# Minibinder mutants against a DUF2867 domain-containing protein

Target, a DUF2867 domain-containing protein: MLMSARLIAAQADLNFLHSDSVRLTDPMTALQAYCAMTSDVPGWLARAFRIRDFISRRFNVADIHGFTRGDPMHVPAVGERLDFFTVETISDQQLVLTSRDTHLAVMVCMDVYGQSLSVTTSVLCLNTFGRLYMLPVGMVHGLIVRKMLEKL

Starting binder and first template: SEKEYRLFLIIKKRHDKEVKEVLAIPDITAKQAKKFLKDFENFAIDFYKENGVNIDELKKQIKLTFGLVRVIAEDFFEEEEAKRKKKEKNQ

Here is the predicted structure of the unmutated complex.
């Protein structure tokens, strides 16, 4: 039985679910993979995050300031912030991150199993705005994640 | 409302199907992605109107959301087009 990803809610209740994976060339922890994926974000992506944050105040969507380069030697504790996420679980094999606001509850679950890294994103939409927001965002999400996975 | 939600589920099902088709286009251009997002925005607005839902508040939310994603998508696909053209020149 393969390891199951953590989800923000029961699968039947989710408004968005996406998973993608890559075979790792070198062994690494889930945190190391996260840091590698989020390093050197292309300028267009950093700009997009700043535009989104600038607009999000009108709709109380959680700010996304982009990925800040943190100390790669620091291992966050459960409950601590990692970029714009809260750490729910951290081990060598699994990193579970959440971000919650009045519109959306988002979970990103990263699993390292053998030489495979999987990234699973699950979203529960809490109101009509969240539901409408996720349609176009869902289109580009997979492209962004695939691009980030290619850095590994 | 319940009617709003039931109509949303129909819109979502169509959206998910069309996104798969659009993303399967080889070497999709920024223009193609932008057109899809704009066309789908118009479809969603029209679908609510045709089914008797007052969408004035939803229309504002739909337009803002799709507008933001169109900017992101355009920038992403323009960079991908530029990379491809650079590779073709170097061959």
């Amino acid at each position: 039985m393969l390891m199951s990803a953590r989800l923000i809610a029961a699968q039947a209740d989710l408004n968005f679910l996406h998973s993608d994976s890559v075979r790792l060339t070198d062994p690494m922890t889930a945190l190391q993979a996260y840091c590698a994926m989020t390093s050197d974000v292309p300028g267009w992506l950093a700009r997009a995050f700043r535009i989104r944050d600038f607009i999000s105040r009108r709709f109380n969507v959680a700010d996304i300031h982009g990925f800040t380069r943190g100390d790669p030697m620091h291992v966050p504790a459960v409950g601590e912030r990692l970029d714009f996420f809260t750490v729910e679980t951290i081990s060598d094999q699994q990193l579970v991150l959440t971000s919650r606001d009045t519109h959306l509850a988002v979970m990103v679950c990263m699993d390292v199993y053998g030489q495979s890294l999987s990234v699973t994103t699950s979203v529960l939409c809490l109101n009509t705005f969240g539901r409408l927001y996720m349609l176009p965002v869902g289109m580009v999400h997979g492209l962004i994640v695939r691009k980030m996975l290619e850095k590994l | 409302s319940e009617k709003e939600y039931r109509l949303f589920l129909i819109i979502k099902k169509r959206h998910d199907k069309e996104v798969k088709e659009v993303l399967a286009i080889p070497d999709i251009t920024a223009k193609q992605a932008k057109k899809f997002l704009k066309d789908f925005e118009n479809f969603a607005i029209d679908f609510y109107k045709e089914n008797g839902v007052n969408i004035d508040e939803l229309k504002k939310q739909i337009k803002l959301t799709f507008g933001l994603v169109r900017v992101i998508a355009e920038d992403f696909f323009e960079e991908e087009e530029a990379k491809r053209k650079k590779k073709e020149k170097n061959q």

All structures here are computed, so every effect on binding is a prediction rather than a measurement.

## F66L

If F66L were made, binding would probably be compromised. In the template, F66 on binder helix 3 rests against target P136. The mutant cannot be placed reliably on the target, so its contacts are unknown, but leucine may cover the proline less well than a flat ring does. F66 stays.

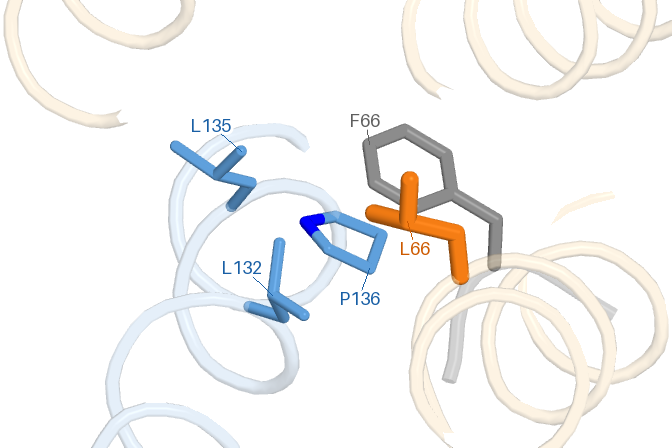
F66L beside target L132, L135 and P136, with the old side chain in gray, the new one in orange and target residues in blue. Each close-up shows one of several predicted models, with close polar atoms joined by dashes; the text goes by what most predictions agree on, which may be fewer bonds.

## I62V

Judged against the template, the I62V mutant's predicted hold is far looser. Binder I62, on helix 3, meets target L132. Valine is only one carbon smaller, yet no dependable complex emerges. Poorer packing is a possible cause, though there are no new contacts to confirm it. The template is unchanged.

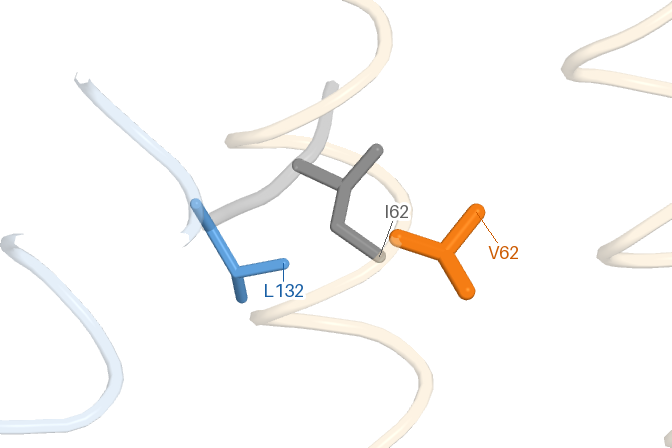
I62V laid onto the template's pose, next to target L132.

## Y5A/F8Q

The computed outcome of Y5A/F8Q is a large loss of binding. Both rings project from binder helix 1 onto target R131, and F8 also reaches target L135. The mutant's placement is uncertain. Removing so much aromatic surface probably undermines this patch, but the two effects cannot be separated. Neither mutation is kept.

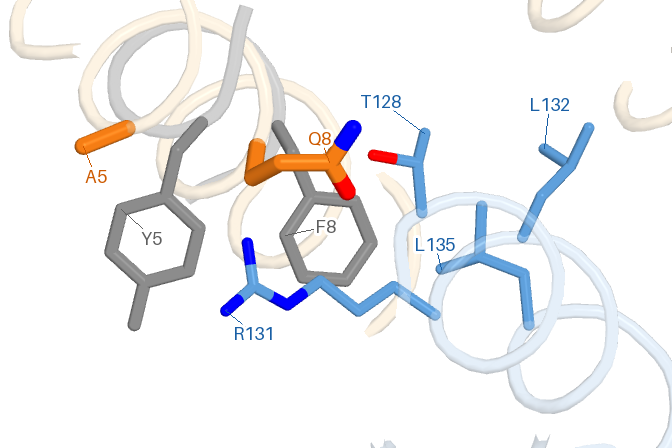
Y5A and F8Q with target T128, R131, L132 and L135.

## K60E/F76Y

With K60E/F76Y, the binder is expected to bind much more tightly. Both sites lie on helix 3. K60 has no lasting partner on the target, whereas E60 forms a salt bridge with target R58. Y76 keeps the phenylalanine's contacts with target W44 and L143 and adds K147.

Elsewhere, binder E79 pairs with target K147, binder I72 reaches target V140, and binder E4 hydrogen-bonds to target T128. Better charge matching and a longer aromatic side chain may both contribute. This mutant becomes the template.

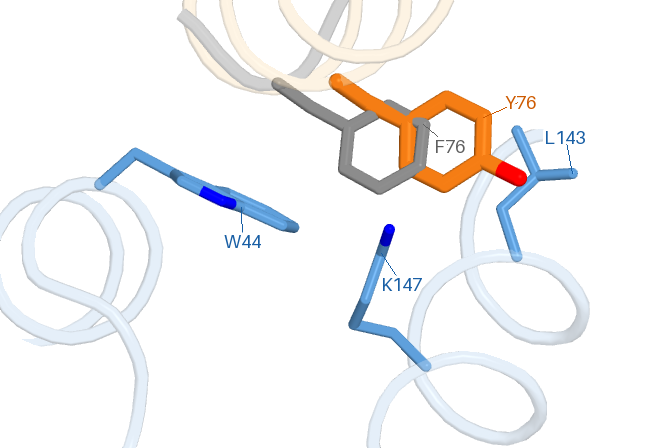
F76Y among target W44, L143 and K147.

## V22I/I62T

Making V22I/I62T would probably leave binding about the same. On binder helix 1, residue 22 only grazes target M139 in either form. T62 trades isoleucine's packing against target L132 for glancing contact with F129 and L132.

Binder E4, I11 and L58 gain contacts with target R131, L135 and F129 respectively, while binder K12 leaves L135. These shifts may compensate, but they do not establish why threonine is tolerated here when valine was not on the earlier template. The pair is not adopted.

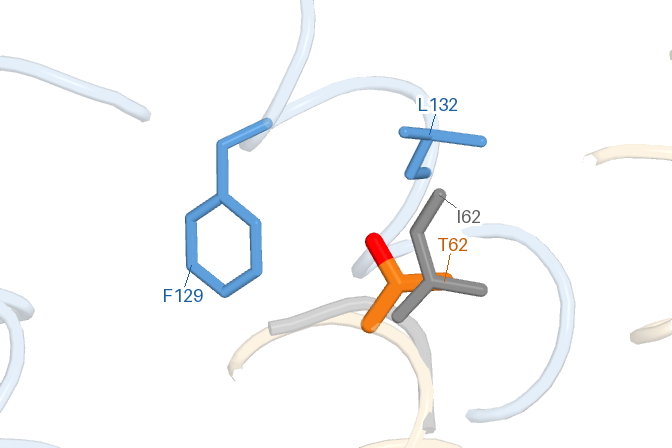
I62T near target F129 and L132.

## L37A/D75V

Compared with the template, L37A/D75V has a far looser modelled grip. L37 on binder helix 2 lies against target P136 and M139, while D75 on helix 3 touches target W44 and forms a salt bridge with R47. The mutant has no trustworthy bound arrangement. Lost nonpolar bulk, lost charge or both could be responsible, and the template stands.

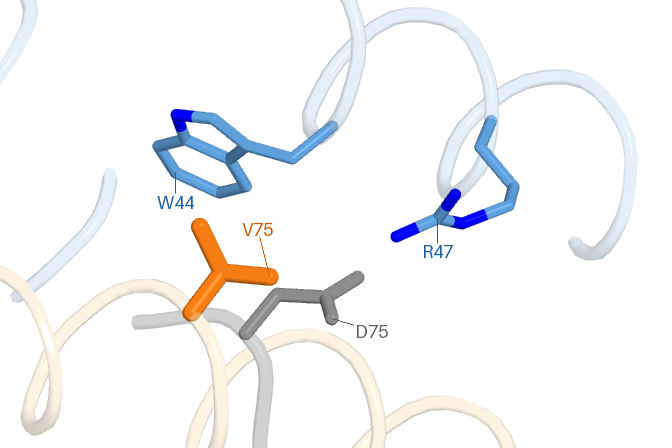
D75V with target W44 and R47.

## F8Q/L58F

The predicted result of F8Q/L58F is a large loss of engagement. Binder F8 covers target R131 and L135, and L58 on binder helix 3 meets target T128. The mutant's position is unresolved. A second poor result involving F8Q suggests that the ring matters, although the bulkier F58 may carry its own cost. Both are dropped.

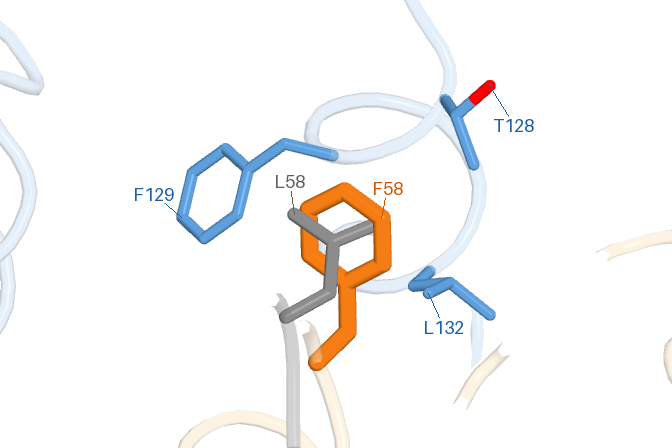
L58F beside target T128, F129 and L132.

## V69A

With V69A, tighter binding is expected. On binder helix 3, valine contacts target P136, V137 and V140, and alanine retains P136 and V140. Binder E60, I72 and E79 gain packing against target F59, I144 and W44 respectively. Binder E4 and L58 leave target T128, and binder Y76 leaves W44. The smaller side chain may let the helix settle more comfortably along the target. V69A joins the template.

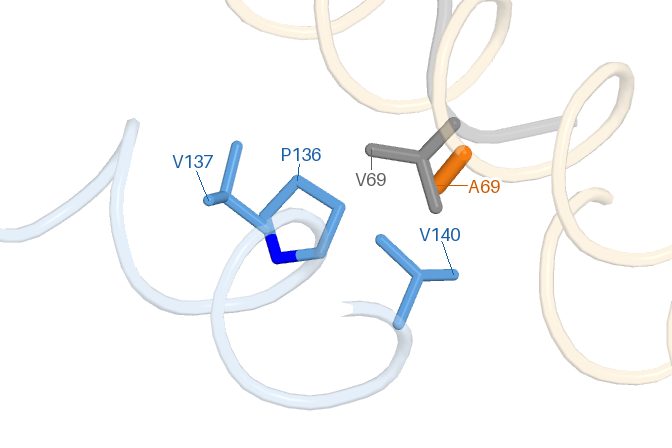
V69A facing target P136, V137 and V140.

## F36W/L37D

If F36W/L37D were introduced, binding would probably suffer. Both residues on binder helix 2 contact target M139. W36 maintains that contact, but D37 loses it, and binder H15 loses its hydrogen bond to the backbone of target L135. A carboxylate seems a poor neighbour for methionine, though the larger ring could also contribute. The template keeps F36 and L37.

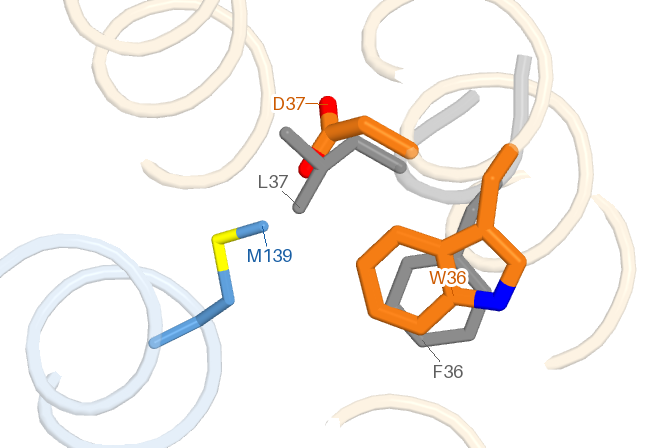
F36W and L37D around target M139.

## Y48S/F66Y

Against the template, the computed hold of Y48S/F66Y is much looser. Y48 on binder helix 2 touches target L132, which serine no longer does, while Y66 still meets target P136. Binder L64 and V71 gain target F54 and I51, and binder E79 loses its packing against target W44. A gap at 48 or a hydroxyl in nonpolar surroundings at 66 could explain the drop. Neither is retained.

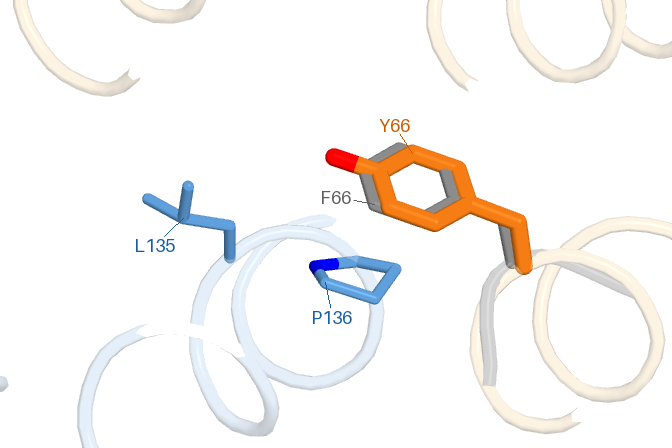
F66Y next to target L135 and P136.

## L68Q/D75I

For L68Q/D75I, the modelled outcome is a loss of binding. L68 on binder helix 3 spans target A48, I51, R52 and I55. Glutamine keeps R52 and hydrogen-bonds to the A48 backbone, but gives up both isoleucines.

Binder I75 keeps target W44 without the salt bridge to R47, and binder E79 lets go of W44. The new hydrogen bond apparently cannot repay the combined losses, and the pair is set aside.

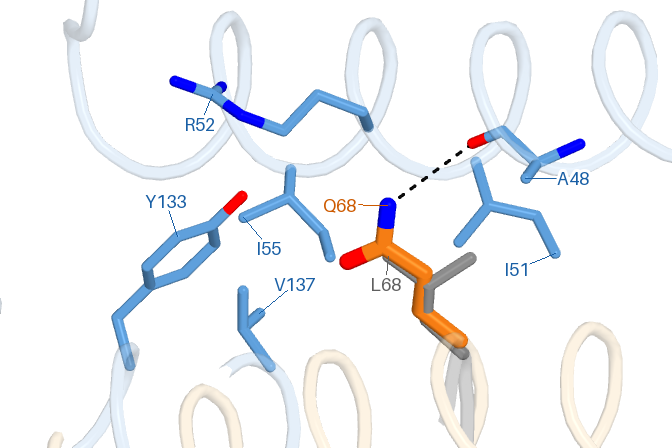
L68Q with target A48, I51, R52, I55, Y133 and V137.

## V19S

With V19S, the binder is expected to bind far less tightly. V19 on helix 1 sits against target M139, and the mutant cannot be positioned with any certainty. Serine offers less nonpolar surface, but without new contacts the cause remains unclear. The template stays as it is.

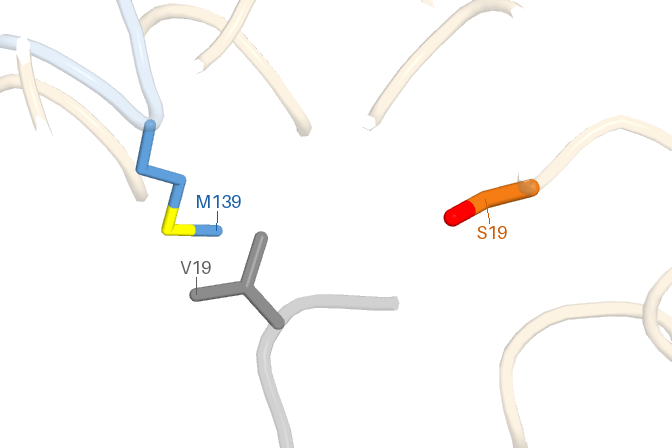
V19S overlaid on the template's pose, beside target M139.

## I72K

If I72K were made, binding would probably be severely compromised. On binder helix 3, lysine reaches the same target residues as isoleucine: A48, V140 and I144. Its charge is presumably costly among these nonpolar groups. Binder L68 also loses target R52 and I55, and binder H15 loses its hydrogen bond, although binder L23 gains target M139. I72 is kept.

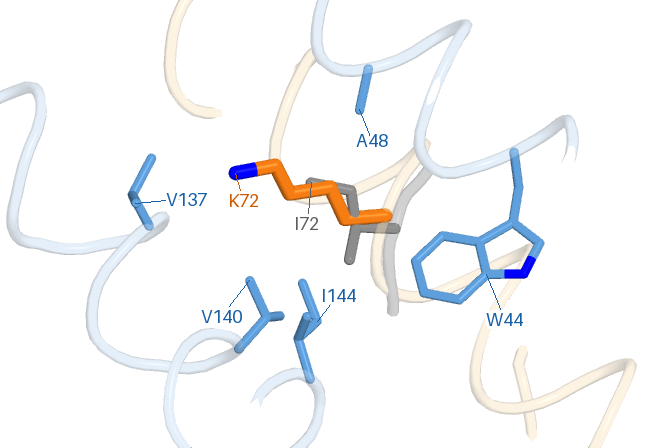
I72K among target W44, A48, V137, V140 and I144.

## F8M/I11S

Relative to the template, the predicted hold of F8M/I11S is far looser. On binder helix 1, F8 lies across target R131, L132 and L135, while I11 only brushes L135. No reliable complex is obtained. Flexible methionine may be a poor substitute for the ring, consistent with the other F8 replacements, but I11S could share the cost. Neither carries forward.

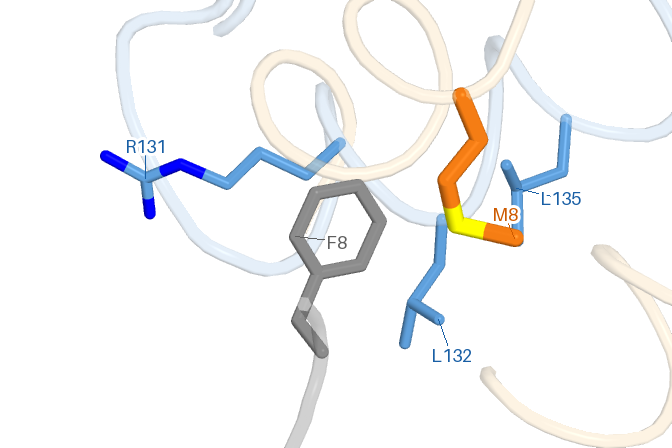
F8M placed on the template's pose, with target R131, L132 and L135.

## H15F

The computed outcome of H15F is essentially no change in binding. On binder helix 1, histidine touches target L135 and hydrogen-bonds to its backbone. Phenylalanine cannot make that bond, but contacts both L135 and M139, and binder V71 gains target I51. Added packing plausibly offsets the missing bond. The template retains H15.

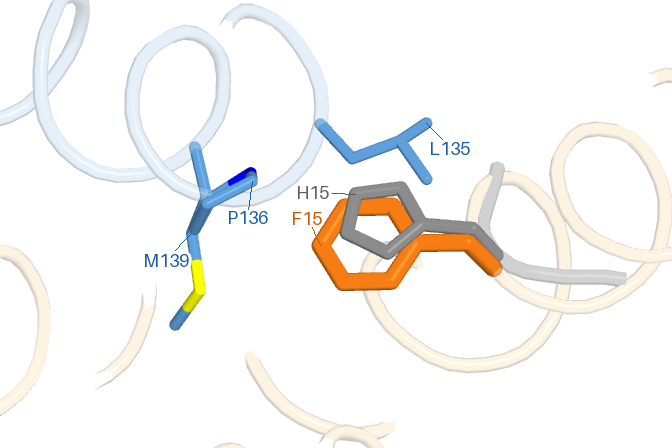
H15F near target L135, P136 and M139.

## V19S/D75G

With V19S/D75G, the binder is expected to bind more tightly. S19 preserves valine's contact with target M139. G75 gives up the salt bridge to target R47 and only skims W44. Binder L23, V71 and Y76 gain target M139, I51 and W44 respectively, while binder H15 loses its hydrogen bond.

V19S alone fares far worse on the same template, so D75G makes the difference in this background, although its effect alone is untested. Removing the side chain may let its helix 3 neighbours fit better. The double mutant becomes the template.

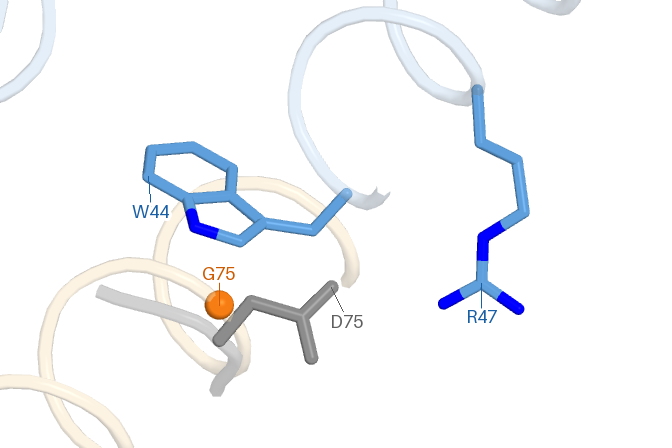
D75G beside target W44 and R47.

## Y48F

Introducing Y48F would probably weaken binding. On binder helix 2, Y48 now makes only marginal contact with target L132, and phenylalanine engages it more fully. Binder F40 and F66 gain target M139 and L135, but binder F8, K12 and L23 lose target L132, L135 and M139 respectively. The local gain seems to come at the expense of helix 1. Y48 remains.

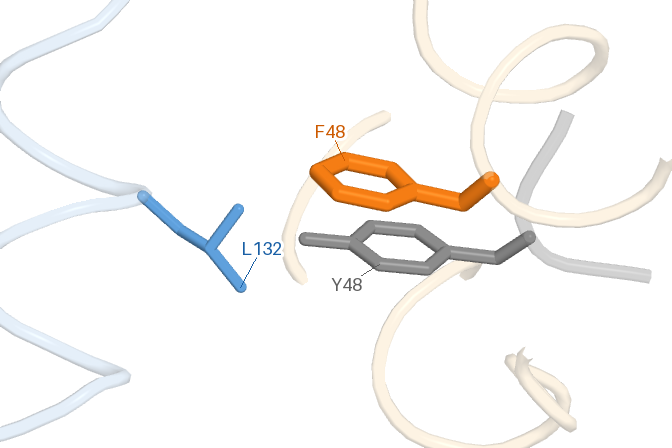
Y48F next to target L132.

## The resulting design

The best design carries V19S/K60E/V69A/D75G/F76Y. It is predicted to bind far better than the start, and its interface is modelled with confidence.

Final sequence: SEKEYRLFLIIKKRHDKESKEVLAIPDITAKQAKKFLKDFENFAIDFYKENGVNIDELKEQIKLTFGLARVIAEGYFEEEEAKRKKKEKNQ

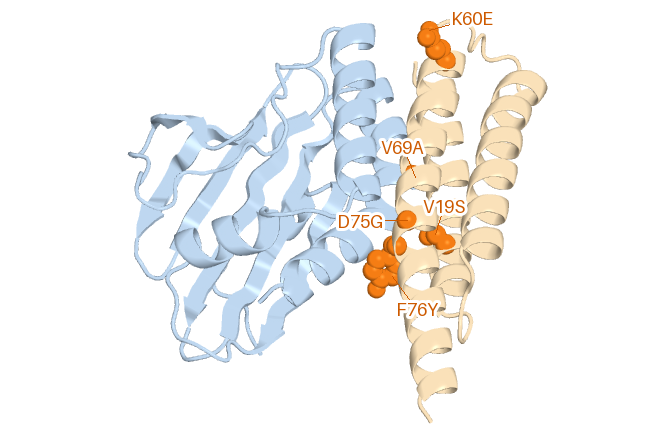
The whole final complex, with the target in pale blue, the binder in pale orange and side chains that differ from the start as orange spheres.

## What this target wants from a binder

The predictions favor a largely nonpolar face on binder helix 3: I62 against target L132, F66 against P136, L68 against I51 and I55, and I72 against A48, V140 and I144. Small alanine is preferred to valine at binder position 69. Binder E60 and Y76 are favored as a pair, and acidic side chains flank the nonpolar face, with binder E60 meeting target R58 and binder E79 and E80 meeting target K147.

On the binder's other helices, the predictions favor aromatic Y5 and F8 near target R131, nonpolar F36 and L37 near target M139, and tyrosine at 48, though much of this evidence comes from paired mutations. Binder position 15 accepts histidine or phenylalanine. Serine at 19 is favored only alongside G75, a combination in which the salt bridge to target R47 is dispensable.

The modelled results argue against lysine at 72, leucine at 66 and valine at 62. Less directly, they discourage polar replacements at 37 and 68 and removal of the ring at 8.